Editing an antibody against a Vibrio SulA-like protein

The target is a SulA-like leucine-rich domain-containing protein from Vibrio, possibly just one domain of it: MYQASAHNHFSNQVHPAIQQTCDIDFFDKLEVLSQQDQWILFTSECPKISSLDLTSSQVNPKKIIQMKPSHTQSELQIVVRAIKAGNASAIVASGKINIVNQNLLKQLAHEHHCEVFFL

The starting antibody Fv, numbered sequentially along its heavy (H:) and light (L:) chains, is: VH: QVQLQQPGAELVKPGASVKLSCKASGYTFTNFWINWVKQRPGQGLEWIGNISFGFGDTHYNEKFKNKATLTVDTSSSTAYMQLSSLTSDDSAVYYCANRLASRSYWGQGTLVTVSA VL: DIVMTQAAPSVPVTPGESVSISCRSSKSLVSSGGITYLYWFLQRPGQSPQLLIYRNSNRGSGVPDRFSGSGSGTAFTLRISRVEAEDVGVYYCLQNFGPSQTFGAGTKLELK

Predicted starting complex, target first:
Amino acid sequence: MYQASAHNHFSNQVHPAIQQTCDIDFFDKLEVLSQQDQWILFTSECPKISSLDLTSSQVNPKKIIQMKPSHTQSELQIVVRAIKAGNASAIVASGKINIVNQNLLKQLAHEHHCEVFFL
Amino acid sequence: QVQLQQPGAELVKPGASVKLSCKASGYTFTNFWINWVKQRPGQGLEWIGNISFGFGDTHYNEKFKNKATLTVDTSSSTAYMQLSSLTSDDSAVYYCANRLASRSYWGQGTLVTVSA
Amino acid sequence: DIVMTQAAPSVPVTPGESVSISCRSSKSLVSSGGITYLYWFLQRPGQSPQLLIYRNSNRGSGVPDRFSGSGSGTAFTLRISRVEAEDVGVYYCLQNFGPSQTFGAGTKLELK
Repeated sequence: MYQASAHNHFSNQVHPAIQQTCDIDFFDKLEVLSQQDQWILFTSECPKISSLDLTSSQVNPKKIIQMKPSHTQSELQIVVRAIKAGNASAIVASGKINIVNQNLLKQLAHEHHCEVFFL
Repeated sequence: QVQLQQPGAELVKPGASVKLSCKASGYTFTNFWINWVKQRPGQGLEWIGNISFGFGDTHYNEKFKNKATLTVDTSSSTAYMQLSSLTSDDSAVYYCANRLASRSYWGQGTLVTVSA
Repeated sequence: DIVMTQAAPSVPVTPGESVSISCRSSKSLVSSGGITYLYWFLQRPGQSPQLLIYRNSNRGSGVPDRFSGSGSGTAFTLRISRVEAEDVGVYYCLQNFGPSQTFGAGTKLELK
């Protein structure tokens, strides 16, 4: 079972992996997606993004929902479910999902009119 | 194509208020930001604040928080800035602009003249 | 509050020359995510400002490649290679490090 709460996915601290993986294209895409009616969902497994980068990139933090951890489903299963639910314009997941599954998730997201990112 | 339409000029008396409009067209999103910028004659640009169309959230430059009030009407895609208790220091061109990313669109500005 | 300083109020230039315009911030504009929130705008006489450079070094849409931005956290430079008559105007830097934004005072580019 998943619960999501608004405003959970920002922090004053930087995870080292975020410095290596966050680039200008990702934030440009999030800005655009945050202007749409649908949600941007972050899995509990993905690295946190600072509130300053969200604000300075004009990403609307009210469109971001932090997904709650699950002890019954893997991150992969969670992302598949979120894509199929149709309430998200974007899903941000961890780069720990292997590349084969990342490519399958990108294809599935395209079919459901949303975008998926791996950090 | 995004366009921001502003009236050309406003003539107002000291002590009055004025409500400036910025009508957006060409947007397909429901939830974008409008920035307001002041420029007195022969002087530089000053950021006043911004407002989100979708949520009505605002950020203000502290200098202007008691002078300017930002609102939006989502049904007409129009942002508004009300300037209160006008003095000659408020005589300026006021611009609206959307975002600061790779595509930044500016209105043509409204010249506000505060005169007795 | 972040103060933005453009020390030169004007820079004279001969057409065809290259020129640099400087801007300094009172604090680093580099986030923990490695993004630098520094922007450059040009306002030609009688016109609205237009974006030239976003996030320190990226050219805005339609901006000629003779404009380039660079910088190091608190010190920033806009370089204009082979200045043309249409480049005359006032150049502003802007910080957007967080929800607040601050313009520099502007540097006027004038033909000699």

Every structure and every effect on binding here is a computational prediction, not a measurement.

With H:F32L/L:Y39H/L:G98R, the first round's variant likely ranks far below its parent, the starting design. H:Phe32 and L:Tyr39 only graze the target, while the backbone of L:Gly98 in CDR-L3 hydrogen bonds to target Ser56. Arginine may crowd that close approach, but the variant has no reliable pose to confirm it.

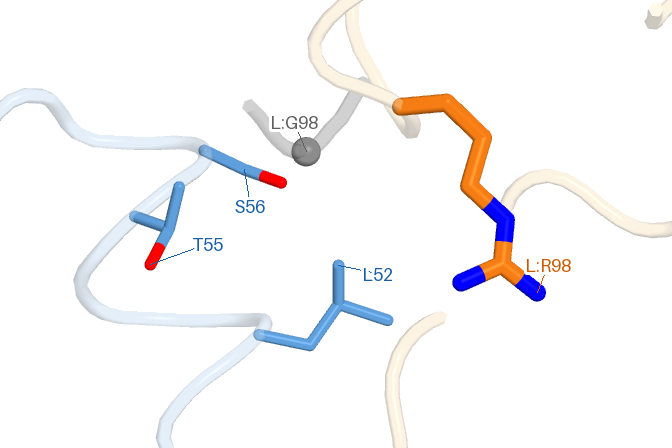
L:G98R near target Leu52, Thr55 and Ser56, with the old side chain gray, the new one orange and target residues blue. Each close-up shows one of several predicted models, with close polar atoms joined by dashes; the text counts only contacts that most of the models share.

Our model suggests that H:F55D/L:G33D/L:S100P severely hinders recognition of the target. In the parent, H:Phe55 in CDR-H2 rests against target Asn60, Lys62 and Lys63, the backbone of L:Gly33 in CDR-L1 bonds to target Asp53, and L:Ser100 makes no lasting contact. No convincing complex emerges, and the three effects cannot be separated.

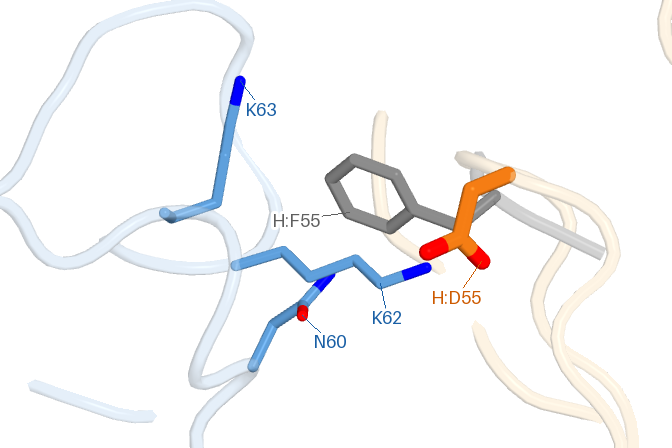
H:F55D overlaid on the parent's pose, near target Asn60, Lys62 and Lys63.

Honestly, the H:R99N/L:R55F/L:G98M mutant looks like a big step backward in predicted binding. It removes two salt bridges, from H:Arg99 in CDR-H3 to target Glu31 and from L:Arg55 in CDR-L2 to target Asp28. Neutral side chains plausibly suit this acidic helix less well, though L:Gly98 changes too.

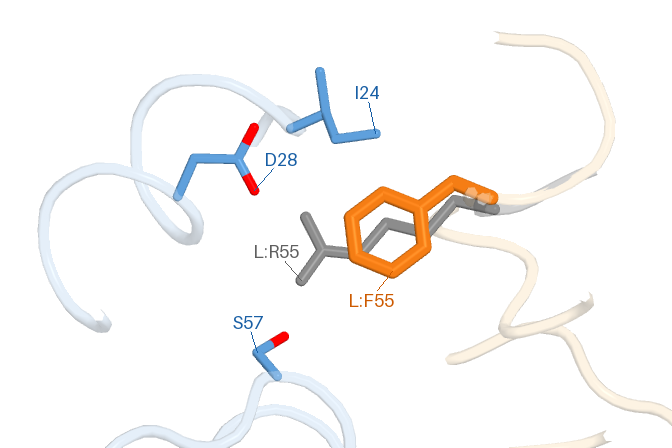
L:R55F overlaid on the parent's pose, near target Ile24, Asp28 and Ser57.

With H:N31D/H:F55L/L:F97R, the binder is expected to fall well behind the parent. H:Asn31 in CDR-H1 packs and pairs backbones with target Gln35, while L:Phe97 in CDR-L3 leans on target Leu52. Arginine seems a poor partner for leucine, but the other two replacements could also explain the loss of a dependable pose.

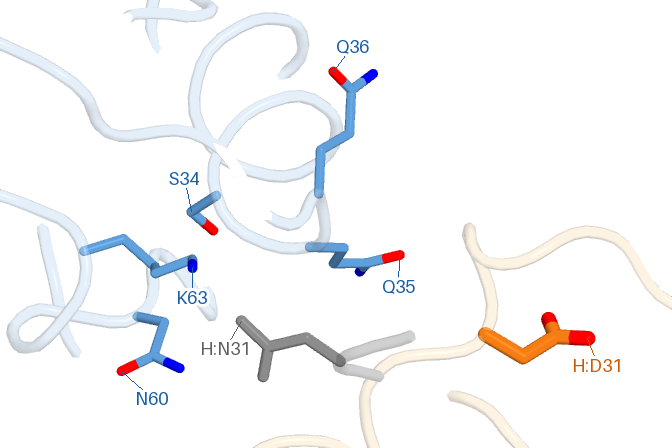
H:N31D overlaid on the parent's pose, near target Ser34, Gln35, Gln36, Asn60 and Lys63.

The model suggests that H:F55N/L:G33R/L:F97T greatly weakens recognition. Threonine offers target Leu52 less nonpolar surface than phenylalanine does, and H:55 loses its ring. Arginine at L:33 could in principle pair with target Asp53, yet no clear pose results. Perhaps that loop needs glycine's compactness.

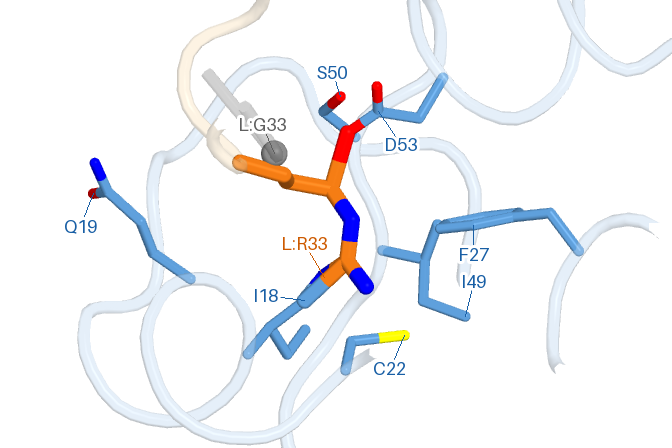
L:G33R near target Ile18, Gln19, Cys22, Phe27, Ile49, Ser50 and Asp53.

The L:Y37H/L:Y39F/L:F97L mutant looks like a major setback in the prediction. L:Tyr37 in CDR-L1 hydrogen bonds to target Asp53 and Ser57 and lies against Ser56, a span that the shorter histidine may not cover. The other replacements are chemically milder, but with the pose uncertain, blame stays shared.

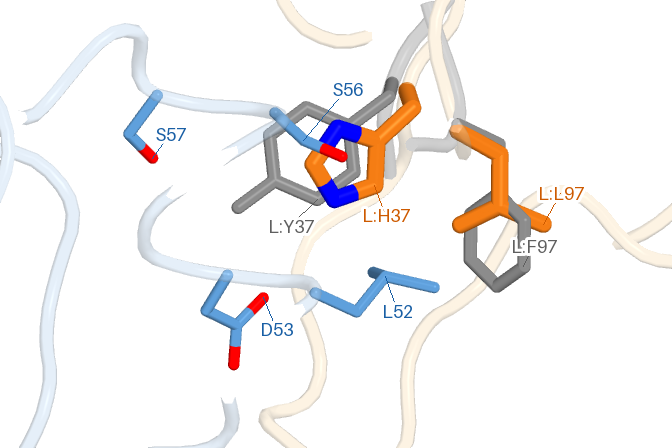
L:Y37H and L:F97L overlaid on the parent's pose, near target Leu52, Asp53, Ser56 and Ser57.

With H:R99G alone, the binder likely ranks far below the parent. Glycine gives up both the packing and the salt bridge with target Glu31, and it may loosen CDR-H3. Since nothing else changes, this parent appears to depend on that arginine.

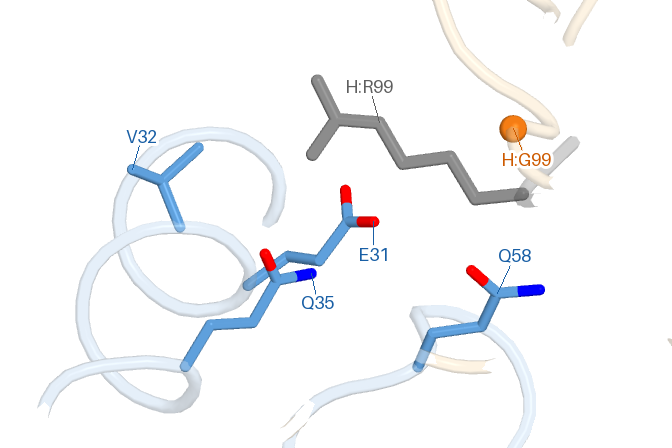
H:R99G overlaid on the parent's pose, near target Glu31, Val32, Gln35 and Gln58.

Our model suggests that H:F29K/L:G33I/L:R55Y sharply impairs recognition. Lysine displaces the CDR-H1 ring that sits on target Val32, Gln35 and Gln36, isoleucine adds bulk beside target Asp53, and tyrosine cannot form a salt bridge to target Asp28. Any of these could be why the complex no longer settles.

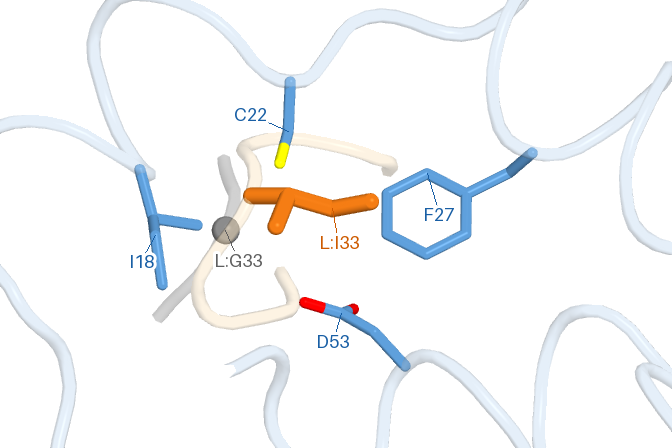
L:G33I overlaid on the parent's pose, near target Ile18, Cys22, Phe27 and Asp53.

Honestly, H:R99Y/L:Y37T/L:F97Y looks like a long step backward for modelled binding. The H:99 charge facing target Glu31 is gone again, threonine is probably too short to reproduce the hydrogen bonds of L:Tyr37, and L:97 gains a hydroxyl near target Leu52. The parent remains the starting design.

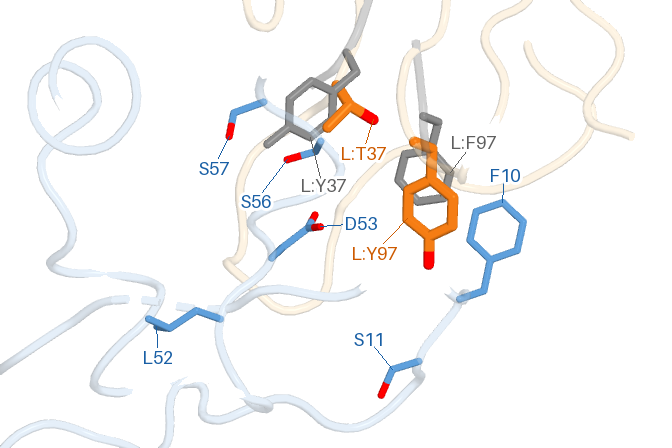
L:Y37T and L:F97Y near target Phe10, Ser11, Leu52, Asp53, Ser56 and Ser57.

With L:I35Y/L:N96A, the binder likely ranks above the parent. L:Tyr35 in CDR-L1 keeps isoleucine's contact with target Phe27, now ring against ring, while L:Ala96 in CDR-L3 drops asparagine's hydrogen bonds to target Ser56 and only brushes it. The pose shifts, bringing L:Arg55 onto Phe27 and lifting H:Phe29 off its contacts. Better coverage of Phe27 may outweigh the losses, though neither replacement is tested alone. This becomes the parent.

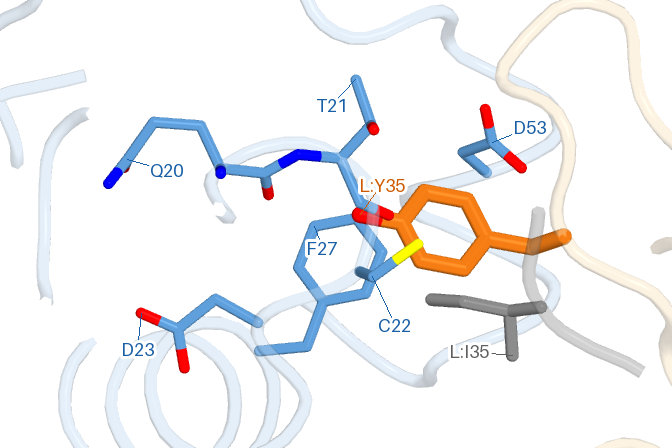
L:I35Y near target Gln20, Thr21, Cys22, Asp23, Phe27 and Asp53.

The model suggests that H:F55E/L:G98Y badly hinders recognition. Glutamate would seem to complement target Lys62 and Lys63, but tyrosine puts a large ring where the L:Gly98 backbone meets target Ser56. Crowding there would fit the earlier arginine and methionine results, although no trustworthy pose shows it.

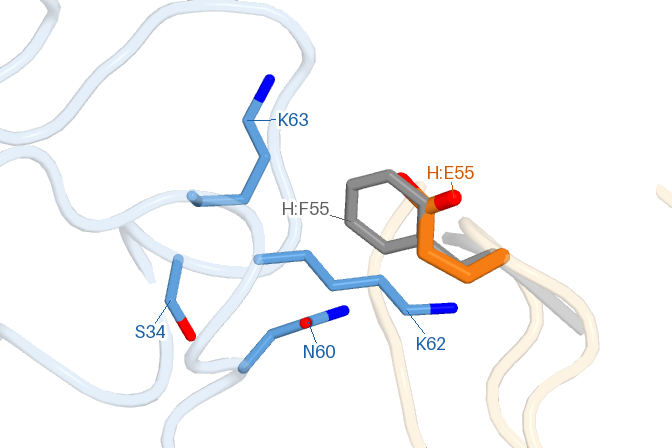
H:F55E overlaid on the parent's pose, near target Ser34, Asn60, Lys62 and Lys63.

The H:W33F/L:S31D/L:Y39G mutant looks like a steep decline in predicted binding. H:Trp33 in CDR-H1 packs against target Gln58 and hydrogen bonds to its backbone, and phenylalanine has no side-chain donor. L:Ser31 bonds to target Asp53, which aspartate would likely repel. Glycine at L:39 may also remove support within the antibody.

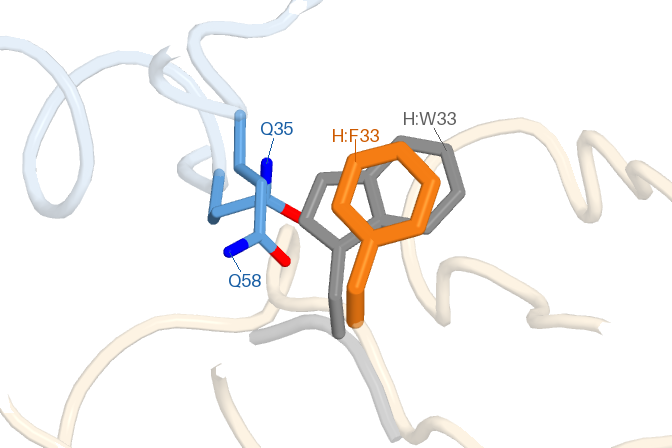
H:W33F overlaid on the parent's pose, near target Gln35 and Gln58.

With H:F55D on its own, the binder likely outranks the parent. Aspartate trades the ring's packing against target Asn60, Lys62 and Lys63 for a salt bridge to Lys62, which H:Asp57 relinquishes. As the pose moves, L:Arg55 gains a bridge to target Glu31 and H:Asn31 stops packing on target Gln35. The same replacement fared badly in round two, so its companions or the older parent were presumably responsible. This time it is carried forward.

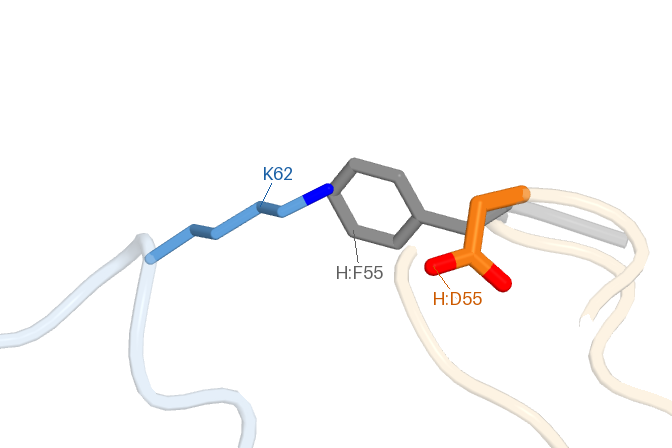
H:F55D beside target Lys62, with the old binder overlaid on the new pose.

Our model suggests that H:R103V/L:S32D/L:F97L enhances recognition. L:Asp32 in CDR-L1 turns serine's faint touch on target Ser50 into a hydrogen bond, despite sitting near the like-charged target Asp53. L:Leu97 keeps the nonpolar contact with target Leu52, and neither residue at H:103 steadily reaches the target. In the shifted pose, L:Gly33 regains its bond to Asp53, while H:Trp33 and L:Pro99 lose their packing on target Gln58 and Thr55, respectively. No single replacement can claim the gain, and all three are kept.

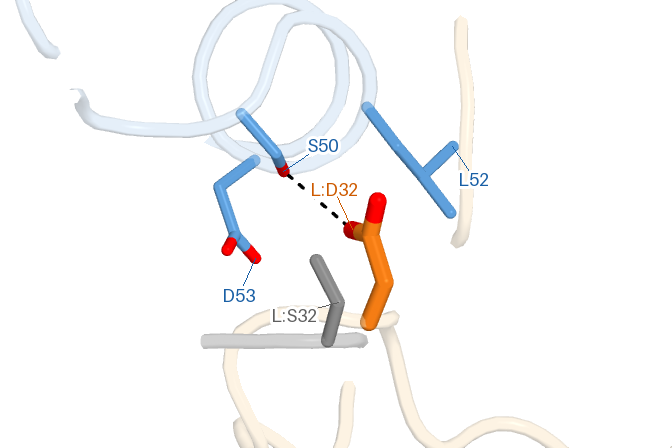
L:S32D near target Ser50, Leu52 and Asp53, with the old binder overlaid on the new pose.

The best design combines H:F55D/H:R103V/L:S32D/L:I35Y/L:N96A/L:F97L, has a confidently modelled interface and is predicted to bind far better than the start: VH: QVQLQQPGAELVKPGASVKLSCKASGYTFTNFWINWVKQRPGQGLEWIGNISFGDGDTHYNEKFKNKATLTVDTSSSTAYMQLSSLTSDDSAVYYCANRLASVSYWGQGTLVTVSA VL: DIVMTQAAPSVPVTPGESVSISCRSSKSLVSDGGYTYLYWFLQRPGQSPQLLIYRNSNRGSGVPDRFSGSGSGTAFTLRISRVEAEDVGVYYCLQALGPSQTFGAGTKLELK

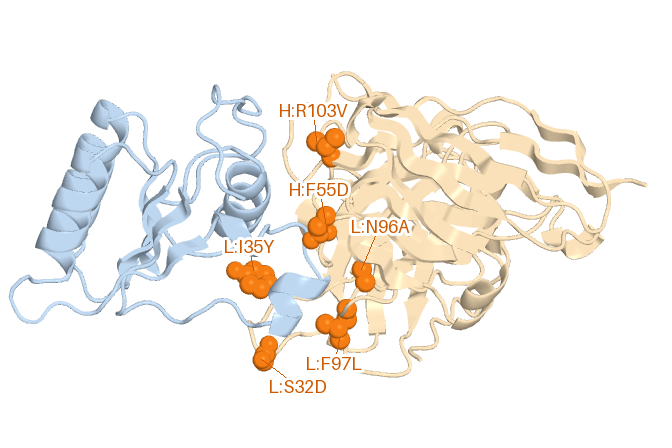
The final complex, with the target pale blue, the binder pale orange and side chains that differ from the start as orange spheres.

The predictions favor matched charges: arginine at L:55 for target Asp28 and Glu31, and aspartate at H:55 for target Lys62. They also favor nonpolar cover, with L:Tyr35 on target Phe27, L:Leu97 on Leu52, and H:Leu100 across Glu31, Val32, Gln35 and Gln58. Hydrogen bonds complete the interface, from L:Ser31, L:Gly33 and L:Tyr37 to target Asp53, L:Asp32 to Ser50, L:Tyr54 to Asp28, L:Gly98 to Ser56, and the CDR-H1 backbone to Gln35.

They argue against adding side chains at L:Gly33 or L:Gly98, shortening L:Tyr37 or neutralizing L:Arg55, though these changes are only tried in combination. H:Arg99 also seems worth keeping, since removing it alone is very costly in the starting design, even though it is not among the final contacts.